Scientist: The target is a putative signal-transduction protein with cAMP-binding and CBS domains from Cyclobacteriaceae, or perhaps one domain of it: MEKIKKTAEDVMSHKLVFIDGMDTVKEAVDLIRKENVNALMVKKRNQHDALGIVTVSDVIKKVYNLNMDPKEVNVFEIMTKPAIAIPYDMNIRYITRLMLRAKIQSAPVDKMGECIGMIYLNNLLHEGYLI

The starting design is a 72-residue minibinder: MSLEEYLRQFPNSTLIRQLREAVRADNEEAFRIIYTAILFAELGMTKEEVNGLTDEQREEARQIVLKFIEEN

Co-folded model of the target and the binder:
Amino acid sequence: MEKIKKTAEDVMSHKLVFIDGMDTVKEAVDLIRKENVNALMVKKRNQHDALGIVTVSDVIKKVYNLNMDPKEVNVFEIMTKPAIAIPYDMNIRYITRLMLRAKIQSAPVDKMGECIGMIYLNNLLHEGYLI
Amino acid sequence: MSLEEYLRQFPNSTLIRQLREAVRADNEEAFRIIYTAILFAELGMTKEEVNGLTDEQREEARQIVLKFIEEN
């Protein structure tokens, strides 16, 4: 059986957790723990805005390592915006190449302008989609 | 198919929307990431061909996208 036909939609996590860019990093950390996710999507401010993403790595690099108070830093200050999104129909072999070139471990999946899921590189390996 | 042909055929695809956003934001890093994804995922270029792209070729691609944005 050939695995080259699996796409982003076939392998994505359906669990999406959103946060407001004006929320604090402390609130982001609490939500990450509560939902057991490694990334949060940051809400668009209006219909013409882009989605953002904030990750565990962002919190560590931009808040913890810099000795900043997470209650005094807002999510928009450390997020990546626009988030790089994976097309829902992109073949898995290209997804890994895109994410590695972008130096990202988490990415939303887009279908016709809607975020429909999340891809985590480690889950692709752990779930046996790669090897 | 060429980048120009791909832009005209799929103007609202996920990758093309992001490519336009990168150009509008003058975000060279995002542009490179999305452009190379189009090349290998949609236009059939090999890893070696993508890795061999020059700055001149990337700038040519950027100008094609700018022209497309102005026309659409």

Where do they meet?

Colleague: The binder's second helix lies against the target's Ala85, Pro87 and Asp110. Its third covers the target's Ile84 and a helix bearing Tyr94, Arg97, Leu98 and Ala102, and its fourth reaches Arg101 on that same target helix. Every structure and binding outcome here comes from computation rather than experiment.

Scientist: That design is our first baseline, and the opening round makes the swaps R17K and I34E. The binder's Arg17 forms a salt bridge with target Asp110, while Ile34 grazes target Ile84. What happens to binding?

Colleague: It likely drops sharply, so the baseline stays. No reliable bound arrangement emerges. Shorter lysine may miss the aspartate, or glutamate may suit a greasy neighbor poorly.

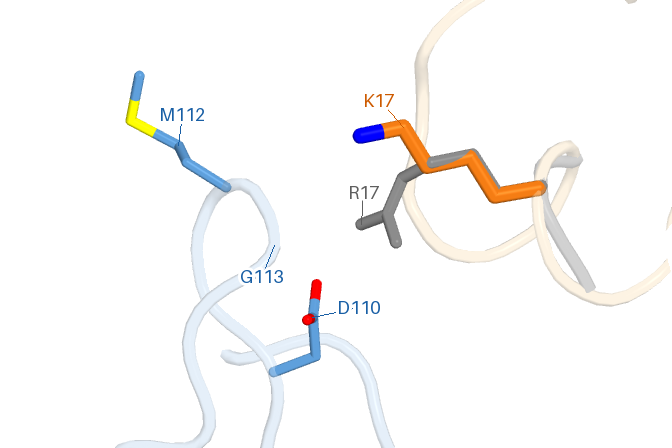
R17K is laid onto the earlier design's pose near target Asp110, with the old side chain gray, the new one orange and target residues blue. Only one of the repeated predictions is pictured each time, with dashes for its possible hydrogen bonds; the text goes by what most predictions agree on, which may be fewer bonds.

Scientist: Next come K47D and N51D in helix 4. Lys47 skims target Arg97 and Arg101, and Asn51 hydrogen-bonds to the latter. How does this variant fare against the baseline?

Colleague: It is predicted to fare better, and becomes the baseline. Asp47 forms salt bridges with target Arg97 and Arg101, and Asp51 with Arg101. Matching this positive patch with acids probably helps, though neither swap is isolated.

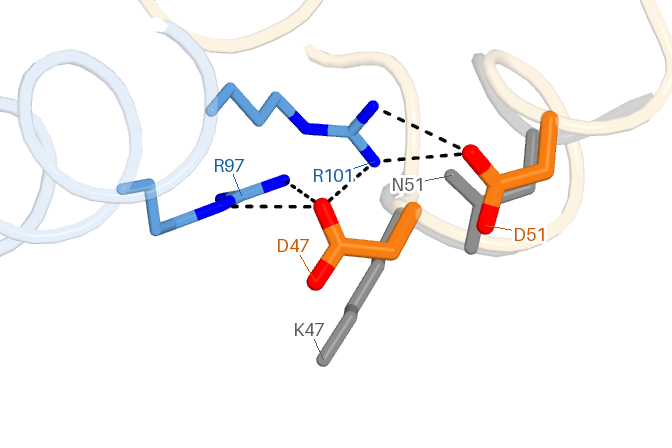
K47D and N51D are shown with target Arg97 and Arg101.

Scientist: Ala37 rests on target Leu98, and Val50 just reaches target Arg101. Is A37I with V50D neutral for binding?

Colleague: No, it is predicted to be very detrimental, and is dropped. The binder cannot be placed with confidence. Isoleucine might crowd a spot sized for alanine, but the aspartate could also be responsible.

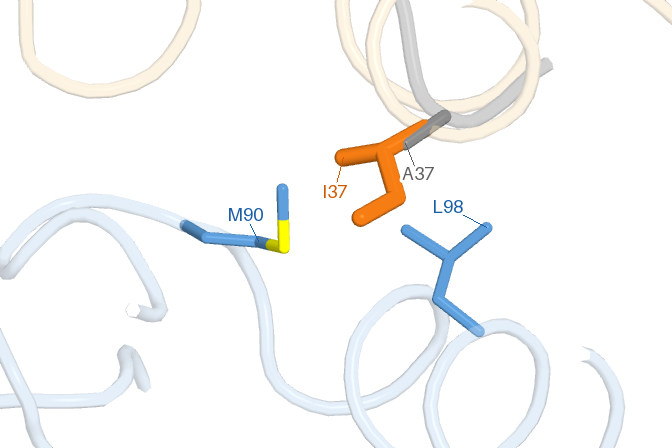
A37I is shown with target Met90 and Leu98.

Scientist: Ala41 touches target Tyr94, and Asp47 pairs with the target's arginines. What happens to binding with A41S and D47P?

Colleague: It likely stays put, and so does the baseline. Ser41 still touches Tyr94, while Pro47 trades the salt bridges for packing against Arg97. Binder Thr14 also regains an earlier contact with target Ala85, so gains may offset losses.

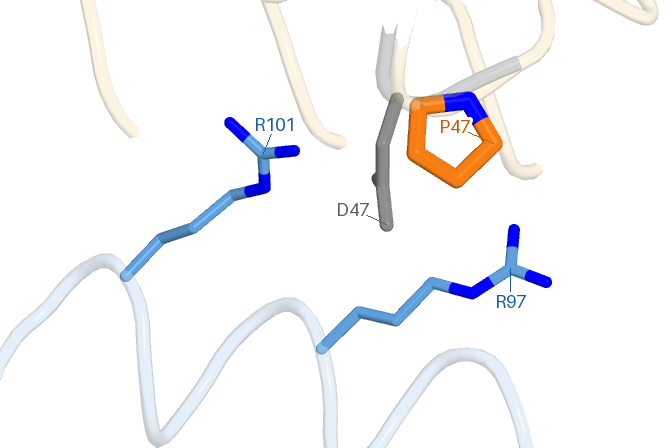
D47P is shown with target Arg97 and Arg101.

Scientist: Now Y6I, F40L and I64A. Phe40 lies across target Tyr94, Arg97 and Leu98, while the binder's Tyr6 and Ile64 make no lasting target contact. How does this compare?

Colleague: It fares worse in the prediction and is set aside. Leu40 keeps only Arg97. Lost hydrophobic packing is a plausible cause, although the other swaps could disturb the binder's fold.

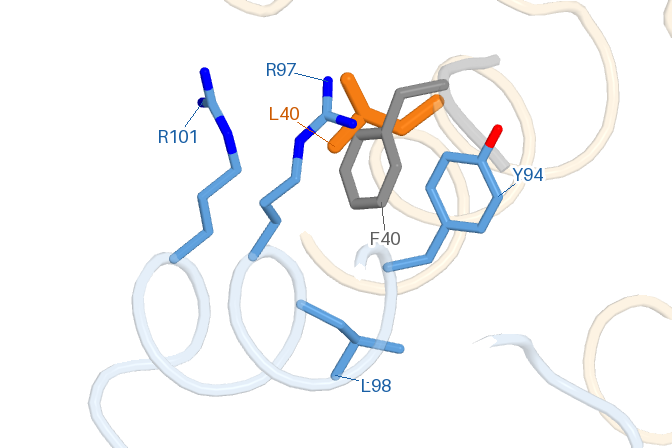
F40L is shown with target Tyr94, Arg97, Leu98 and Arg101.

Scientist: Leu15 sits against target Pro87 and Met90, and Phe40 covers the target helix. Is L15R with F40E neutral?

Colleague: No, the predicted harm is large, and neither is kept. Arg15 retains Pro87 and hydrogen-bonds to the target's Ala85 backbone. Glu40 touches target Tyr94 and forms salt bridges with Arg97 and Arg101. These polar gains apparently cannot repay the lost packing on target Met90 and Leu98.

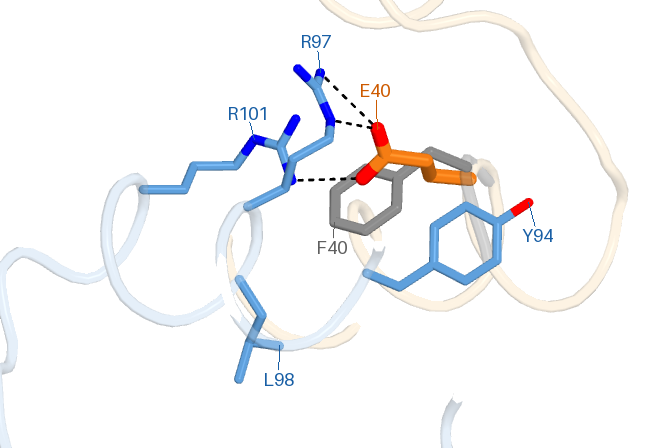
F40E is shown with target Tyr94, Arg97, Leu98 and Arg101.

Scientist: R17K and F40W alter the partner of target Asp110 and the ring over target Leu98. What happens to binding?

Colleague: It likely falls steeply, leaving the baseline in place. Lys17 has no stable contact, and Trp40 meets target Tyr94, Arg97 and Arg101 but misses Leu98. Binder Asp47 also loses its bridge to Arg101. Any of these losses could matter.

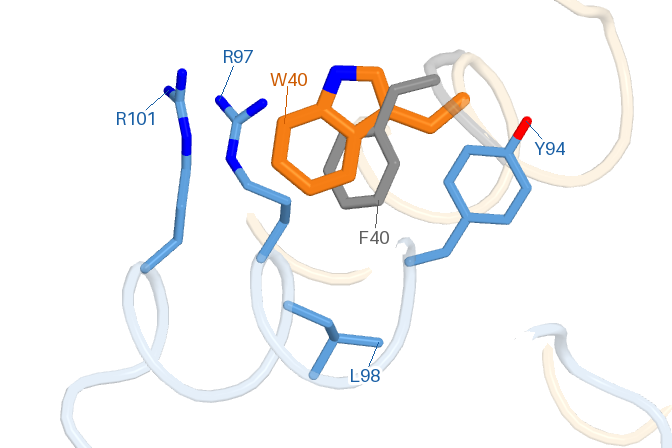
F40W is shown with target Tyr94, Arg97, Leu98 and Arg101.

Scientist: Glu21 leans on target Pro82, and Asp47 bridges to the target's arginines. How does E21Y with D47P fare?

Colleague: Far worse, by prediction, and both are discarded. No convincing complex forms. Pro47 is tolerated alongside A41S, which casts suspicion on the bulky tyrosine without proving it responsible.

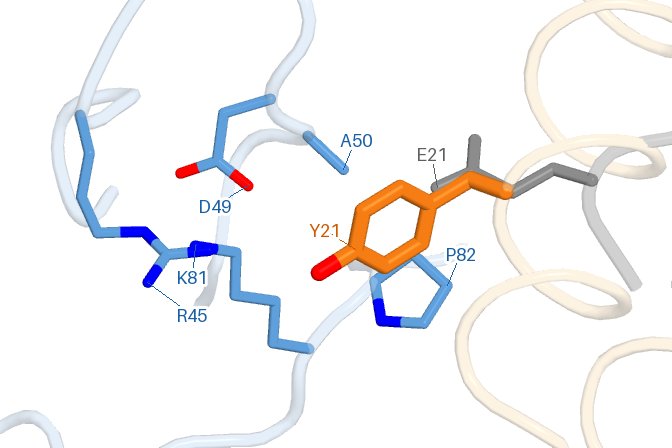
E21Y is shown with target Asp49, Ala50 and Pro82.

Scientist: Take I33L, F40R and M45Q. Ile33 contacts target Ile84 and Ala102, Phe40 spans the target helix, and Met45 brushes target Arg97. Is that combination neutral?

Colleague: No, it is computed to be highly detrimental, so the baseline holds. Leu33 exchanges target Ile84 for Arg101, Arg40 keeps only target Tyr94, and Gln45 has no regular partner. Lost packing and a positive charge near the target's arginines may both hurt.

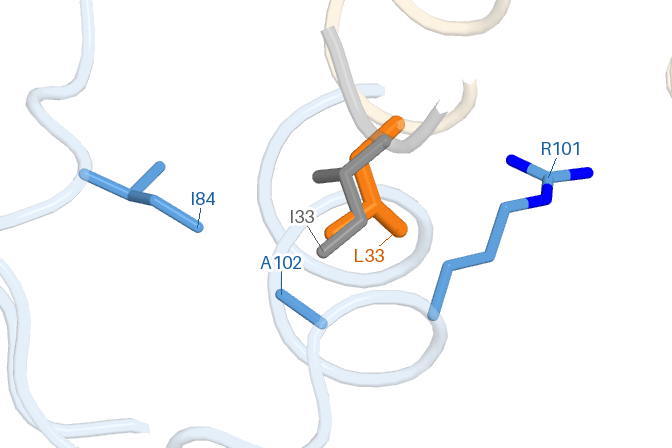
I33L is shown with target Ile84, Arg101 and Ala102.

Scientist: This round combines L15F, E21P and F40D. Leu15 touches target Pro87 and Met90, Glu21 target Pro82, and Phe40 its usual patch. What happens to binding?

Colleague: It likely stays about level, and nothing is adopted. Pro21 loses contact, while Asp40 keeps target Tyr94 and bridges to Arg97 and Arg101. It gives up target Leu98, but Phe15 now reaches that residue, and binder Ile34 settles against target Ile84. Covering Leu98 from another position may compensate for removing Phe40.

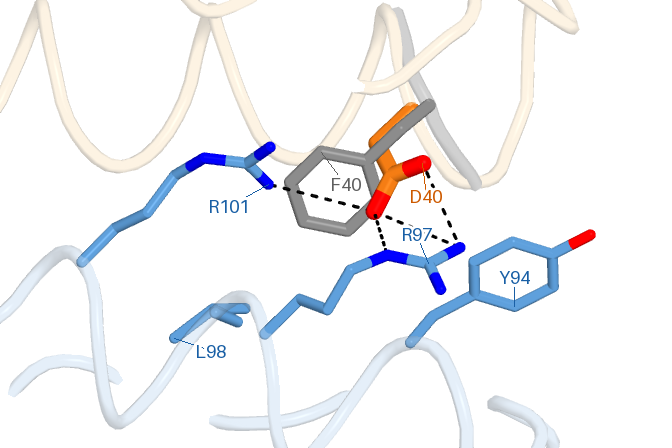
F40D is shown with target Tyr94, Arg97, Leu98 and Arg101.

Scientist: Ile34 grazes target Ile84, and Thr46, in a binder loop, skims target Arg97. How does I34V with T46S compare?

Colleague: It is expected to fare about equally, and the baseline stands. Both smaller residues keep those glancing contacts, suggesting the trimmed atoms contribute little.

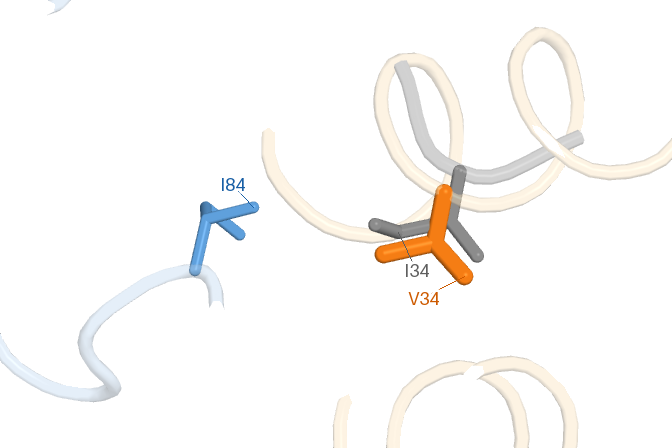
I34V is shown with target Ile84.

Scientist: Thr46 and Val50 only brush target Arg97 and Arg101, respectively. Is T46Q with V50W neutral?

Colleague: No, predicted binding suffers greatly, and neither carries forward. There is no trustworthy complex to explain why, though the larger side chains might disrupt the binder around helix 4.

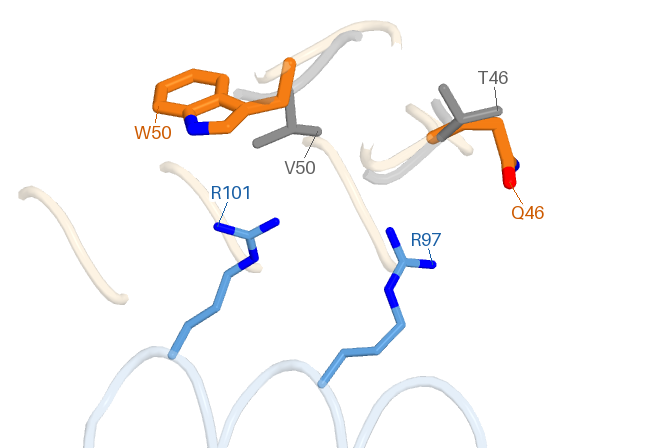
V50W and T46Q are shown with target Arg97 and Arg101.

Scientist: F40Q and D47F replace the ring on the target helix and an acid paired with its arginines. What happens to binding?

Colleague: It likely goes down, so the baseline remains. Gln40 keeps only target Tyr94, Phe47 lies against target Tyr94 and Arg97, and binder Ile33 gains target Arg101. That packing seems insufficient to replace the salt bridges and the Leu98 contact.

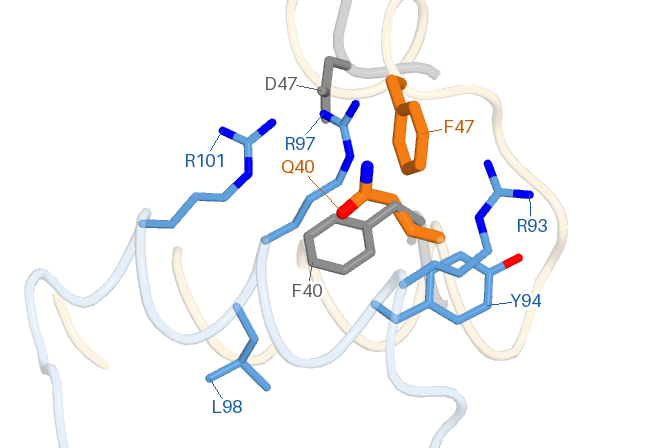
F40Q and D47F are shown with target Tyr94, Arg97, Leu98 and Arg101.

Scientist: Asn27, in a binder loop, has no steady partner, and Ile34 just reaches target Ile84. How does N27S with I34V fare?

Colleague: About equally in the prediction, and neither is retained. Ser27 brushes target Pro82, and Val34 still grazes Ile84. The binder's Ala30 and Phe40 gain packing on target Pro82 and Arg101, respectively, apparently to little effect.

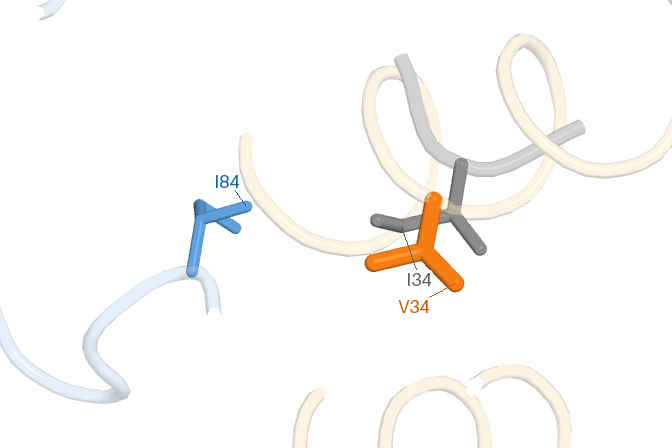
I34V is shown beside target Ile84.

Scientist: Thr14 nestles against target Pro87 and Asp110, hydrogen-bonding to the latter, while Thr46 skims target Arg97. Is T14K with T46D neutral?

Colleague: No, it is predicted to be severely detrimental, and is dropped. The binder's placement becomes uncertain, although both new charges look complementary to the target. Threonine's compact shape and hydroxyl may matter more than charge at either position.

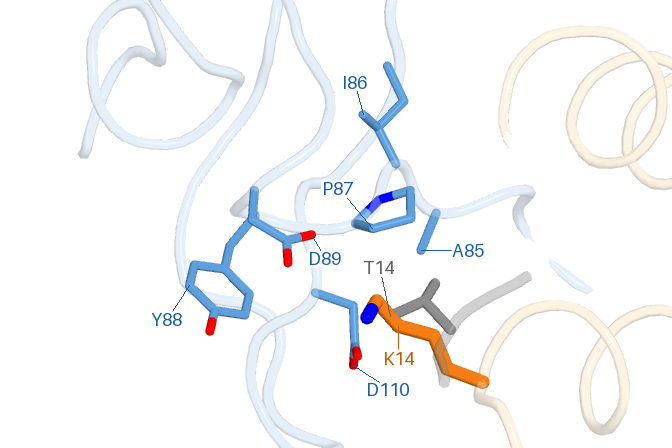
T14K is shown with target Ala85, Pro87 and Asp110.

Scientist: The binder's Ile16 has no lasting target contact, and Ala41 touches target Tyr94. What happens to binding with I16A and A41S?

Colleague: It likely goes up, making this the baseline. Ala16 still lacks a partner and Ser41 still meets Tyr94, so the contacts don't explain the gain.

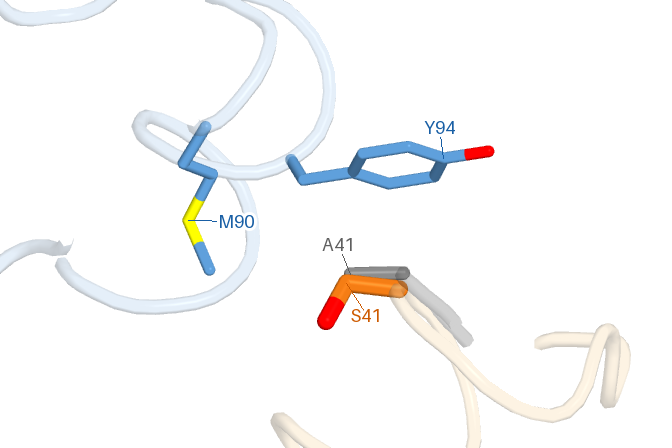
A41S is shown with target Met90 and Tyr94.

Scientist: Now Y6F, E21R and T36E. In this baseline, none of the binder's Tyr6, Glu21 and Thr36 touches the target consistently. How does the variant fare?

Colleague: Better, by prediction, and all three swaps are kept. Arg21 lies against target Ala50 and Pro82, Glu36 forms a salt bridge with target Arg101, and Phe6 stays off the interface. The wider footprint probably helps, though no single swap can take credit.

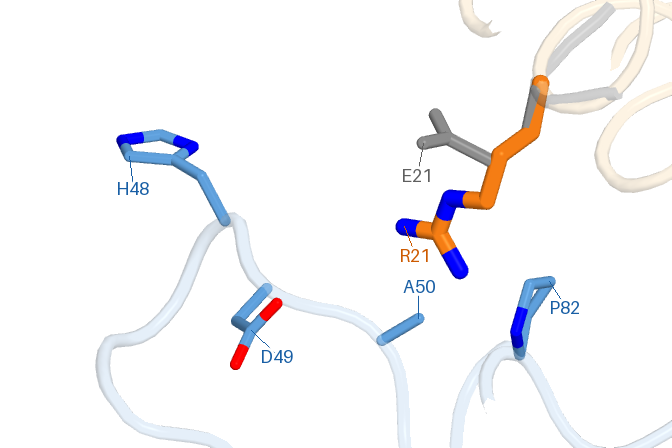
E21R is shown with target His48, Asp49, Ala50 and Pro82.

Scientist: Which design comes out best overall?

Colleague: That one, carrying Y6F, I16A, E21R, T36E, A41S, K47D and N51D. It is predicted to bind far better than the start, with a confidently modelled interface: MSLEEFLRQFPNSTLARQLRRAVRADNEEAFRIIYEAILFSELGMTDEEVDGLTDEQREEARQIVLKFIEEN

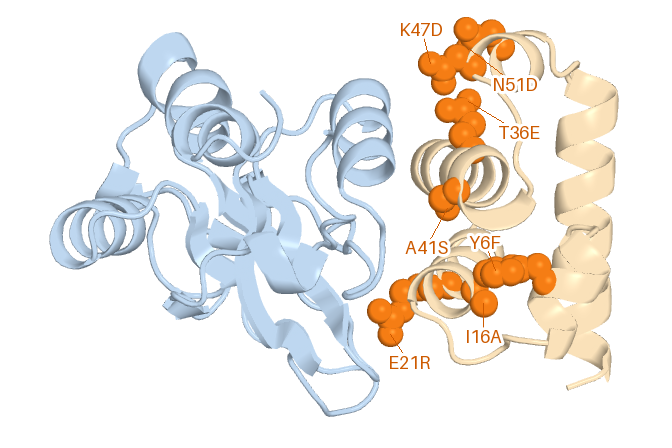
The whole final complex shows the target in pale blue and the binder in pale orange, with side chains that differ from the start as orange spheres.

Scientist: So what does this target want from a binder?

Colleague: The predictions favor a hydrophobic center bordered by acids. In the center, the binder's Ile33, Ile34, Ala37 and Phe40 cover the target's Ile84, Tyr94, Leu98 and Ala102, with a small residue at 41 against Tyr94. At the border, acids at binder positions 36, 47 and 51 meet the target's Arg97 and Arg101 patch.

Along binder helix 2, they favor Thr14 and Arg17 facing target Asp110, a hydrophobic residue at 15 on target Pro87, Gln18 bonding to the target's Ala85 backbone, and Arg21 reaching target Ala50 and Pro82.

Because the swaps come in groups, the cautions are tentative. The predictions discourage lysine at binder positions 14 or 17, extra bulk at 37 or 50, and replacing Phe40 without another side chain taking over its contact with target Leu98.